Engineer: The target is an Rpn family recombination-promoting nuclease/putative transposase from Clostridia.

Target sequence: MSDIFMRNVFKKRECLEYVLQVIMEKQDLHVIDQVIQKDYKNLQGRSAVMDCVARDSTGKQFDVEIQQDNEGASPKRARYHSGLMDMNTLNPGQDFEELPESYVIFITRDDILGYGLPIYHIDRQIKELNEAFQDEAHIIYVNSRKQDDTELGKLMHDLHCKKADEMHSPILAKRVYELKETQKGVELMCHEMEKIYSEGMESGEKRGIEMGELKAKKETILSLAEMGIPVNKIAKAVNLSEKDVQKWIDENLCVAK

Starting minibinder: QDFTITAEKVSDGDDGYYKYRVTIDIDGKIRTLYPDIKKSGLSDDALLRRAKFVALNVLYLLS

Co-folded model of the target and the binder:
């Protein structure tokens, strides 16, 4: 499923909570708050938008990233996300010991670490002692291609499902059905798509408005091409020449995904 | 493949959005969506195009 669709699945707290319960192997994990598409600003350096940020009832913090391509899940990106989360969590005047235990979790389409495991747990160690550094900062990679008969494998199967009736999890199946099969769910998806394209208009910048229009047009060309619509009909729909539409399709190799 | 798409404004909502009806016909299978498009300085034609683009991309995500 797409990143946009899955982020909307996880706007229902029970869905993200279930995913964390399975990954963490802790059925009593209880999410007390969450933010989808959390924008972490950094005035001195690079800002980031995190897919799903949650905090549980014990004070642990989670960043769950669903990555459909390998370039979006590098170890250095995981490290940067951990740093941004810490900088935005600890307030002035708090002791460093108040920094909560944190998890940066990447759910990846392919096994990007490449060792054939379903899940990888990454922690810092004191090299000379072969002992944990105990900084309570964790990184987890989950290989969603491993869809075996374990609870984790069943969850990974469900994240690849297009239809609710093929899913193992009743919680996820109910949410996917709501988004895909009900009028209210479709309306929510329309609203979320419009929000993506209208981002610049809220700032009042003419350039931002023009970029939103261009983005929507380009994505429409690619979506129609992937749906098998002929170039001449795509061109009419987006009000461009067939030559310009074909050129855009030819130049955009990532569209073929 | 046969493909047609039409859009028309059906409501001037009080919430800062126009509501559109977008009808998409792919090989005789008709889908109708009702995107809300944020009021802005865009022309009437640009708003119709935005409604079509939103509806098409949502249909793609749901397929």
């Amino acid at each position: 499923m797409s990143d946009i669709f899955m982020r909307n699945v996880f706007k229902k707290r029970e869905c993200l909570e279930y995913v964390l319960q399975v990954i963490m192997e802790k059925q009593d994990l209880h999410v007390i708050d969450q933010v989808i598409q959390k924008d972490y600003k950094n005035l001195q350096g690079r800002s980031a938008v995190m897919d799903c940020v949650a905090r549980d009832s014990t004070g642990k913090q989670f960043d769950v990233e669903i990555q459909q391509d390998n370039e979006g899940a590098s170890p250095k990106r995981a490290r940067y996300h951990s740093g941004l989360m810490d900088m935005n969590t600890l307030n002035p005047g708090q002791d460093f010991e108040e920094l909560p235990e944190s998890y940066v979790i990447f759910i990846t389409r392919d096994d990007i670490l490449g060792y054939g495991l379903p899940i990888y747990h990454i922690d810092r160690q004191i090299k000379e002692l072969n002992e944990a550094f105990q900084d309570e900062a964790h990184i987890i990679y989950v290989n969603s291609r491993k869809q075996d008969d374990t609870e984790l494998g069943k969850l990974m199967h469900d994240l690849h499902c297009k239809k609710a009736d093929e899913m193992h999890s009743p919680i996820l199946a109910k949410r996917v059905y709501e988004l895909k099969e009900t009028q209210k769910g479709v309306e929510l998806m329309c609203h979320e798509m419009e929000k993506i394209y209208s981002e610049g208009m809220e700032s009042g910048e003419k350039r931002g408005i023009e970029m939103g229009e261009l983005k929507a047009k380009k994505e429409t060309i690619l979506s129609l091409a992937e749906m098998g619509i002929p170039v001449n009909k795509i061109a009419k729909a987006v009000n461009l020449s067939e030559k310009d539409v074909q050129k855009w399709i030819d130049e955009n190799l990532c569209v073929a995904k | 493949q046969d493909f047609t798409i039409t859009a028309e404004k059906v409501s001037d909502g009080d919430d800062g959005y126009y509501k559109y009806r977008v009808t998409i016909d792919i090989d005789g299978k008709i889908r109708t969506l009702y995107p809300d498009i944020k009021k802005s300085g865009l022309s009437d034609d640009a708003l119709l195009r935005r409604a079509k683009f939103v509806a098409l991309n949502v249909l793609y995500l749901l397929s």

Analyst: Every structure and outcome here is a computed prediction, unchecked by experiment.

Engineer: Does swapping the binder's phenylalanine 3 to methionine strengthen its hold?

Analyst: No, predicted binding gets weaker, so the starting design remains the reference, our best so far. Phe3, on the binder's first strand, rests against the target's Leu224, Ile229 and Lys233. Methionine loses Lys233, and binder Gln1 loses its backbone hydrogen bond to that lysine. A rigid ring probably braces this edge better.

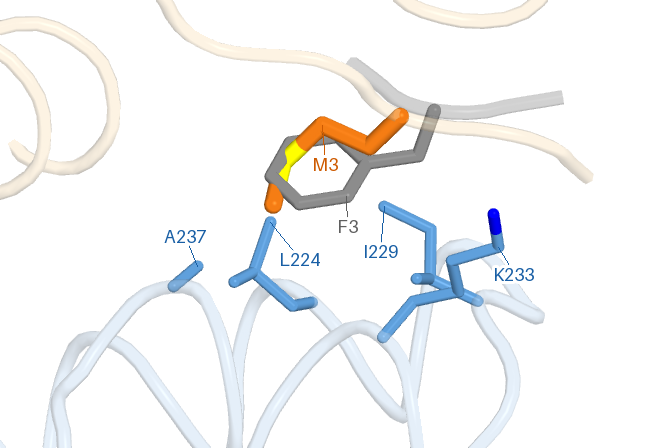
Phenylalanine 3 to methionine beside target Leu224, Ile229 and Lys233, with the old side chain gray, the new orange and target residues blue. These views use one predicted model apiece and draw its polar contacts as dashes; only those that persist from model to model count as bonds in the text.

Engineer: Explain what leucine 33 to phenylalanine does to binding.

Analyst: It leaves predicted binding about unchanged, and the reference stands. Either side chain on this strand covers the target's Val186 and Cys190. Binder Arg31 gains a hydrogen bond to the backbone of target Lys180, without evident benefit.

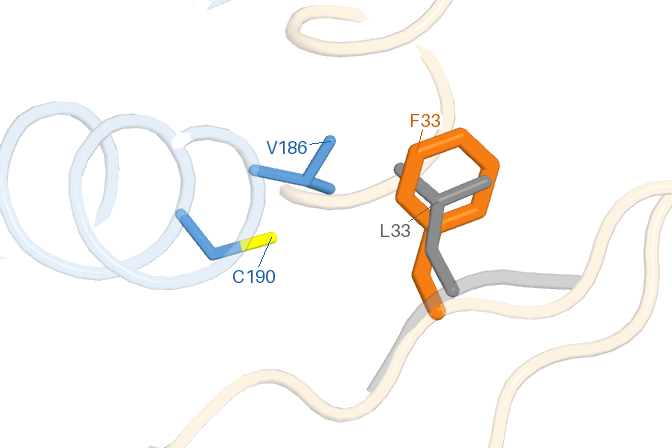
Leucine 33 to phenylalanine near target Val186 and Cys190.

Engineer: How would you describe the impact of glutamine 1 to tryptophan, with leucine 61, leucine 62 and serine 63 each to aspartate?

Analyst: Strongly negative, most likely, and the variant has no reliable placement on the target. The binder's helix ends with Leu61 against target Ile4 and Met193, and Leu62 against Lys180 and Val186. Clustered negative charges plausibly suit this greasy surface badly, though no swap is tested alone.

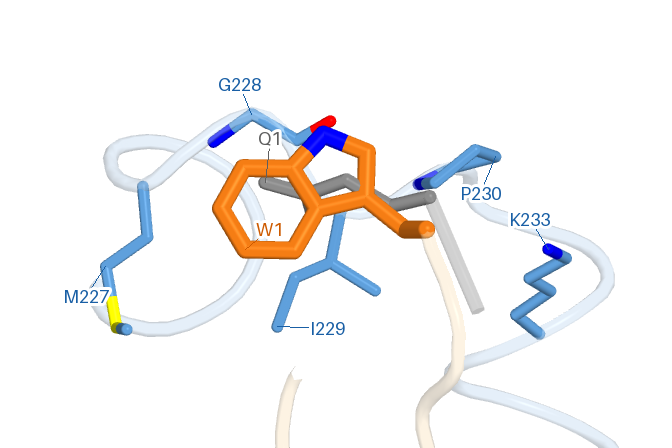
Glutamine 1 to tryptophan near target Met227, Ile229 and Lys233.

Engineer: Do lysine 38 to arginine, leucine 42 to phenylalanine and valine 54 to leucine cost us anything?

Analyst: Yes, much of the predicted binding is lost, with no dependable docking. The binder's helical Val54 sits among target Cys190, Met193, Glu194 and Tyr197, where leucine may be too large. The swaps at binder Lys38, paired with target Glu202, and Leu42, against target Ile209 and Glu213, could also contribute.

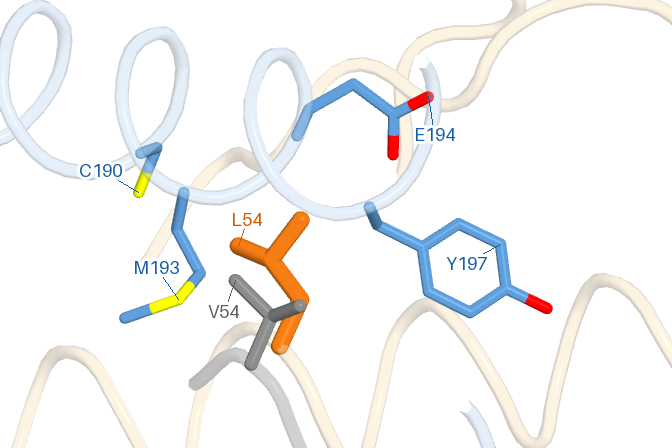
Valine 54 to leucine among target Cys190, Met193, Glu194 and Tyr197.

Engineer: Do phenylalanine 3 to leucine, leucine 56 to methionine and leucine 62 to glutamine help or hurt?

Analyst: They hurt predicted binding badly, leaving the binder's position uncertain. The Phe3 ring goes, Leu56 changes where it meets target Thr220 and Leu224, and a polar amide replaces the leucine beside target Val186. Any of these might loosen the hydrophobic fit.

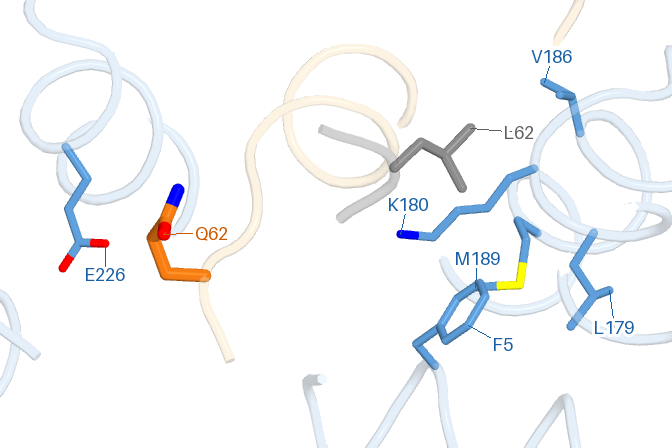
Leucine 62 to glutamine, overlaid on the earlier pose, near target Lys180 and Val186.

Engineer: With leucine 42 to glutamate, lysine 52 to arginine and leucine 62 to isoleucine, does the binder hold on as well as before?

Analyst: Yes, it is predicted to hold even better, and this becomes the reference. Binder Ile62 keeps the target's Lys180 and Val186, Glu42 gives up the loop's contacts with target Ile209 and Glu213, and position 52 has no lasting partner either way. These contacts don't explain the gain.

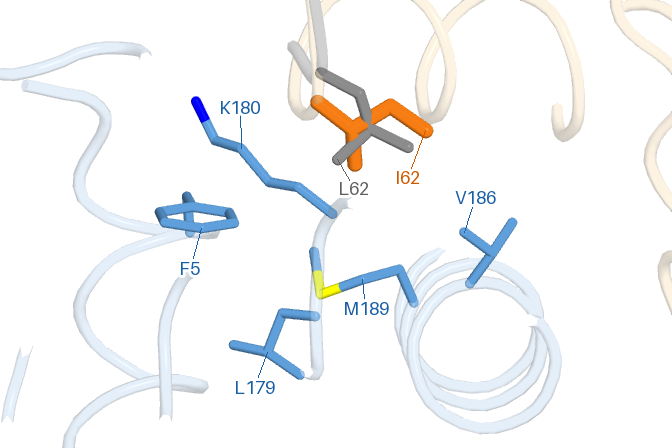
Leucine 62 to isoleucine near target Lys180, Val186 and Met189.

Engineer: Do glutamine 1 to isoleucine, phenylalanine 3 to glutamate, arginine 49 to serine and valine 58 to isoleucine strengthen the hold?

Analyst: No, predicted binding gets far weaker, and no trustworthy arrangement emerges. Glutamate brings charge where the binder's ring covered target Leu224 and Ile229. Isoleucine may also crowd the space binder Val58 fills among target Met189, Cys190 and Met193. The causes can't be separated.

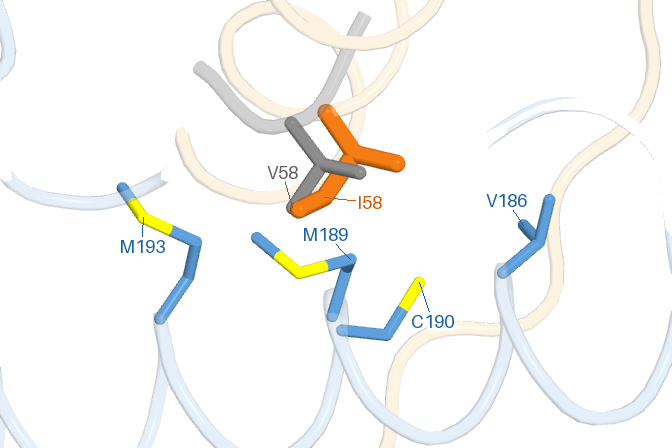
Valine 58 to isoleucine among target Met189, Cys190 and Met193.

Engineer: Explain what arginine 49 to glutamine does on its own.

Analyst: It leaves modelled binding much the same, so we keep arginine. On the binder's helix, Arg49 has no consistent partner, and glutamine only grazes target Lys217, Ala237 and Val238. Binder Phe53 regains a contact with Val238, apparently too little to matter.

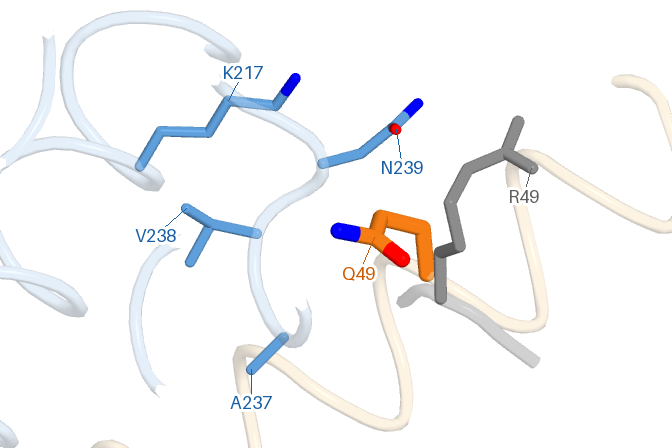
Arginine 49 to glutamine near target Lys217, Ala237 and Val238.

Engineer: How would you describe the impact of arginine 49 to leucine?

Analyst: Positive, most likely, and it becomes the reference. Leucine settles against the target's Val238, and binder Phe53 again reaches that valine. Since glutamine restores the Phe53 contact too, the gain probably comes from leucine's own hydrophobic contact.

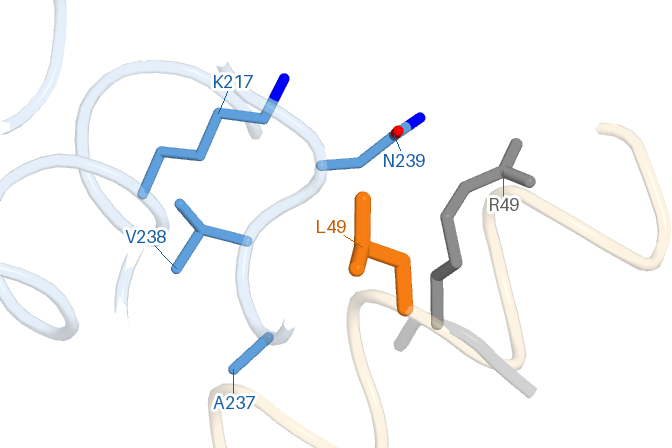
Arginine 49 to leucine near target Val238 and Asn239.

Engineer: Do arginine 50 to lysine, asparagine 57 to valine and leucine 59 to glycine cost us anything?

Analyst: Yes, predicted binding falls sharply, and the binder shifts. Its Lys50 lacks arginine's salt bridge to target Glu194. Valine cannot make Asn57's hydrogen bonds to target Tyr197, Thr220 and Ser223. Glycine loses target Met227 and may destabilize the helix. Each loss could contribute.

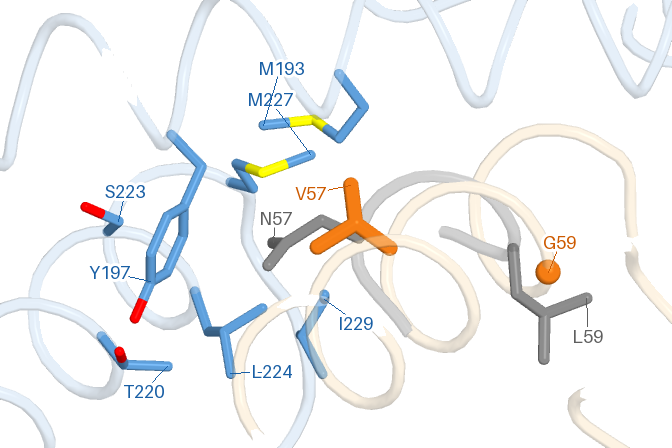
Asparagine 57 to valine and leucine 59 to glycine near target Tyr197, Thr220, Ser223 and Met227.

Engineer: Do aspartate 36 to glutamine, phenylalanine 53 to methionine, asparagine 57 to aspartate and leucine 61 to methionine help or hurt?

Analyst: They help, by prediction, and all join the reference. Binder Met61 keeps target Ile4 and Met193 and adds Ser2, Phe5 and Met189, suggesting a flexible chain fills this pocket better. Asp57 retains hydrogen bonds to target Tyr197 and Thr220. Met53 trades target Thr220 and Val238 for Tyr197, while Gln36 still just brushes target Glu194. Binder Arg52 also gains a hydrogen bond to target Asn239. No swap earns the credit alone.

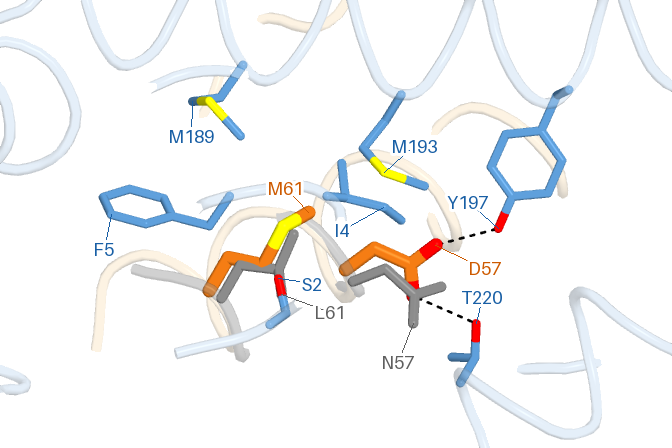
Leucine 61 to methionine and asparagine 57 to aspartate near target Ile4, Phe5, Met193, Tyr197 and Thr220.

Engineer: Does the methionine 61 to tryptophan variant still hold on as well?

Analyst: No, it is predicted to hold far less well, so methionine stays. Tryptophan touches the target's Ile4, Met189 and Met193 but loses Ser2 and Phe5. As this is the only swap, the pocket seems to need a slender shape as well as hydrophobicity.

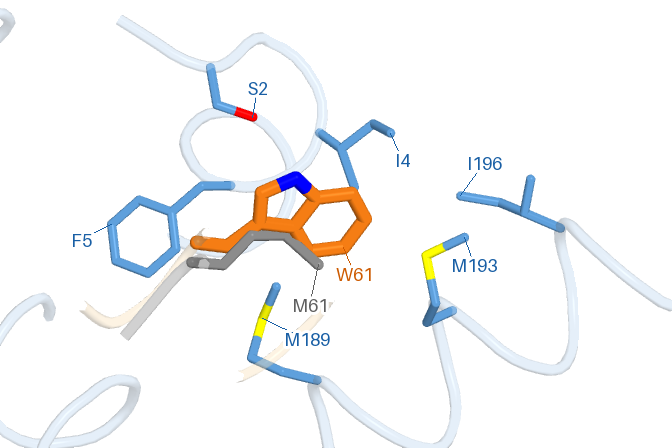
Methionine 61 to tryptophan near target Ile4, Phe5, Met189 and Met193.

Engineer: Do glutamine 1 to serine, lysine 38 to arginine and tyrosine 60 to histidine strengthen the hold?

Analyst: No, predicted binding stays roughly level, and the reference is unchanged. Binder Ser1 gains a hydrogen bond to the backbone of target Met227, and Arg38 preserves lysine's bonds to target Glu194 and Glu202. His60 hydrogen-bonds to target Ser223 instead of Glu226 and loses Met227. Gains and losses may cancel.

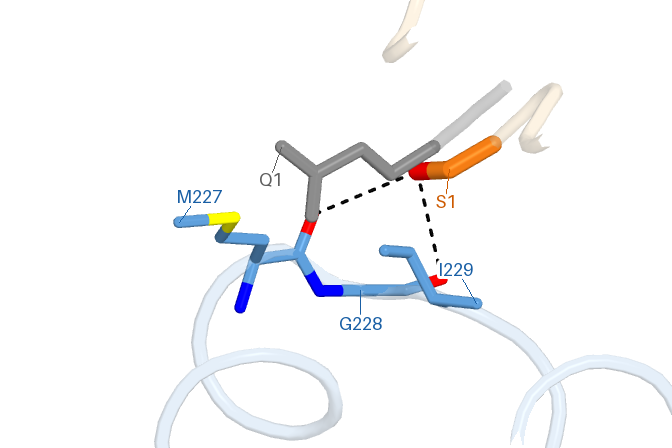
Glutamine 1 to serine near target Met227, Gly228 and Ile229.

Engineer: Explain what methionine 53 to phenylalanine, aspartate 57 to glutamate and methionine 61 to aspartate do.

Analyst: They severely impair predicted binding. Binder Asp61 hydrogen-bonds to target Ser2 but abandons the hydrophobic contacts. The longer Glu57 loses the bonds to target Tyr197 and Thr220 and approaches the like-charged Glu219. Phe53 served in earlier references, so the acidic swaps are likelier causes.

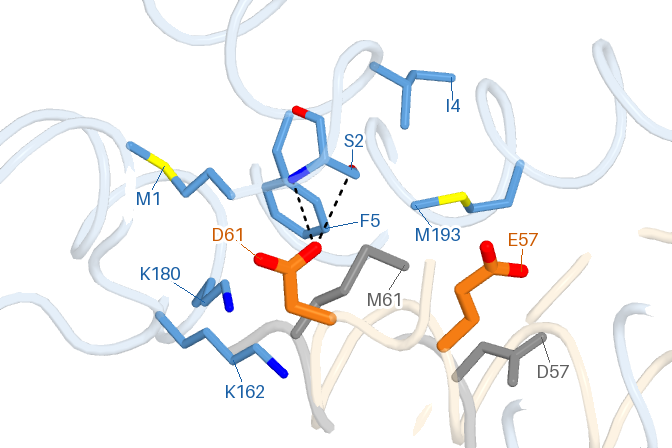
Methionine 61 to aspartate and aspartate 57 to glutamate near target Ser2, Ile4, Phe5 and Met193.

Engineer: How would you describe the impact of leucine 49 to glutamate, valine 54 to aspartate, leucine 59 to valine and tyrosine 60 to phenylalanine?

Analyst: Very negative, most likely, with no convincing bound arrangement. Charges replace the hydrophobic side chains facing target Val238 and Met193, and phenylalanine lacks the hydroxyl for bonding to target Glu226. Binder Leu59 was only skimming target Met227. Burying Asp54 near target Glu194 looks especially costly, but that is inference.

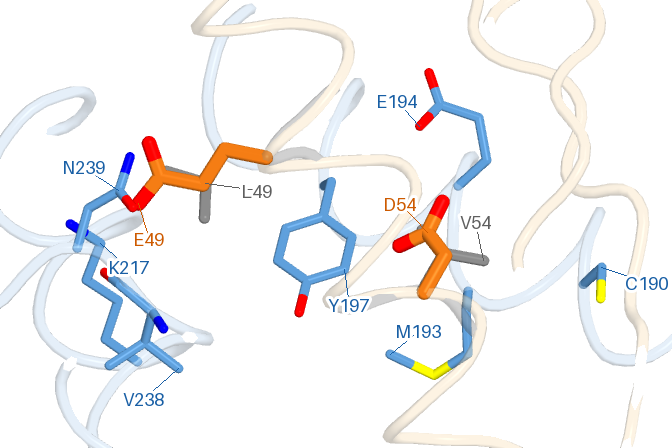
Valine 54 to aspartate and leucine 49 to glutamate, overlaid on the earlier pose, near target Met193, Glu194 and Val238.

Engineer: Which design comes out best overall?

Analyst: The reference from round eleven, predicted to bind far better than the start, with a confidently modelled interface. It carries the swaps to Gln36, Glu42, Leu49, Arg52, Met53, Asp57, Met61 and Ile62.

Final sequence: QDFTITAEKVSDGDDGYYKYRVTIDIDGKIRTLYPQIKKSGESDDALLLRARMVALDVLYMIS

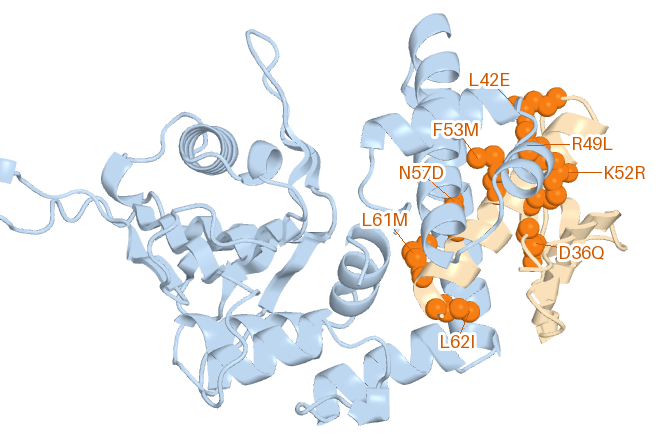
The final complex, with the target pale blue, the binder pale orange and side chains differing from the start as orange spheres.

Engineer: What does this target want from a binder?

Analyst: The predictions favor a helix with closely fitted hydrophobic side chains. Single swaps support binder Leu49 against target Val238, methionine over tryptophan at binder position 61 beside target Ile4 and Phe5, and the strand's Phe3 over target Ile229.

Combined swaps suggest, less firmly, small valines at binder positions 54 and 58 against target Cys190 and Met193, and leucine or isoleucine at 62 against target Val186. Binder position 57 seems to need a short hydrogen-bonding side chain, asparagine or aspartate, for target Tyr197 and Thr220. The favored designs also keep binder Arg50 paired with target Glu194, and a positive charge at 38 for target Glu202.

The predictions argue against bulk at binder position 61 and, more tentatively, against enlarging 54 or 58, putting valine or glutamate at 57, or placing acidic side chains at 3, 49, 54, 61 or 62.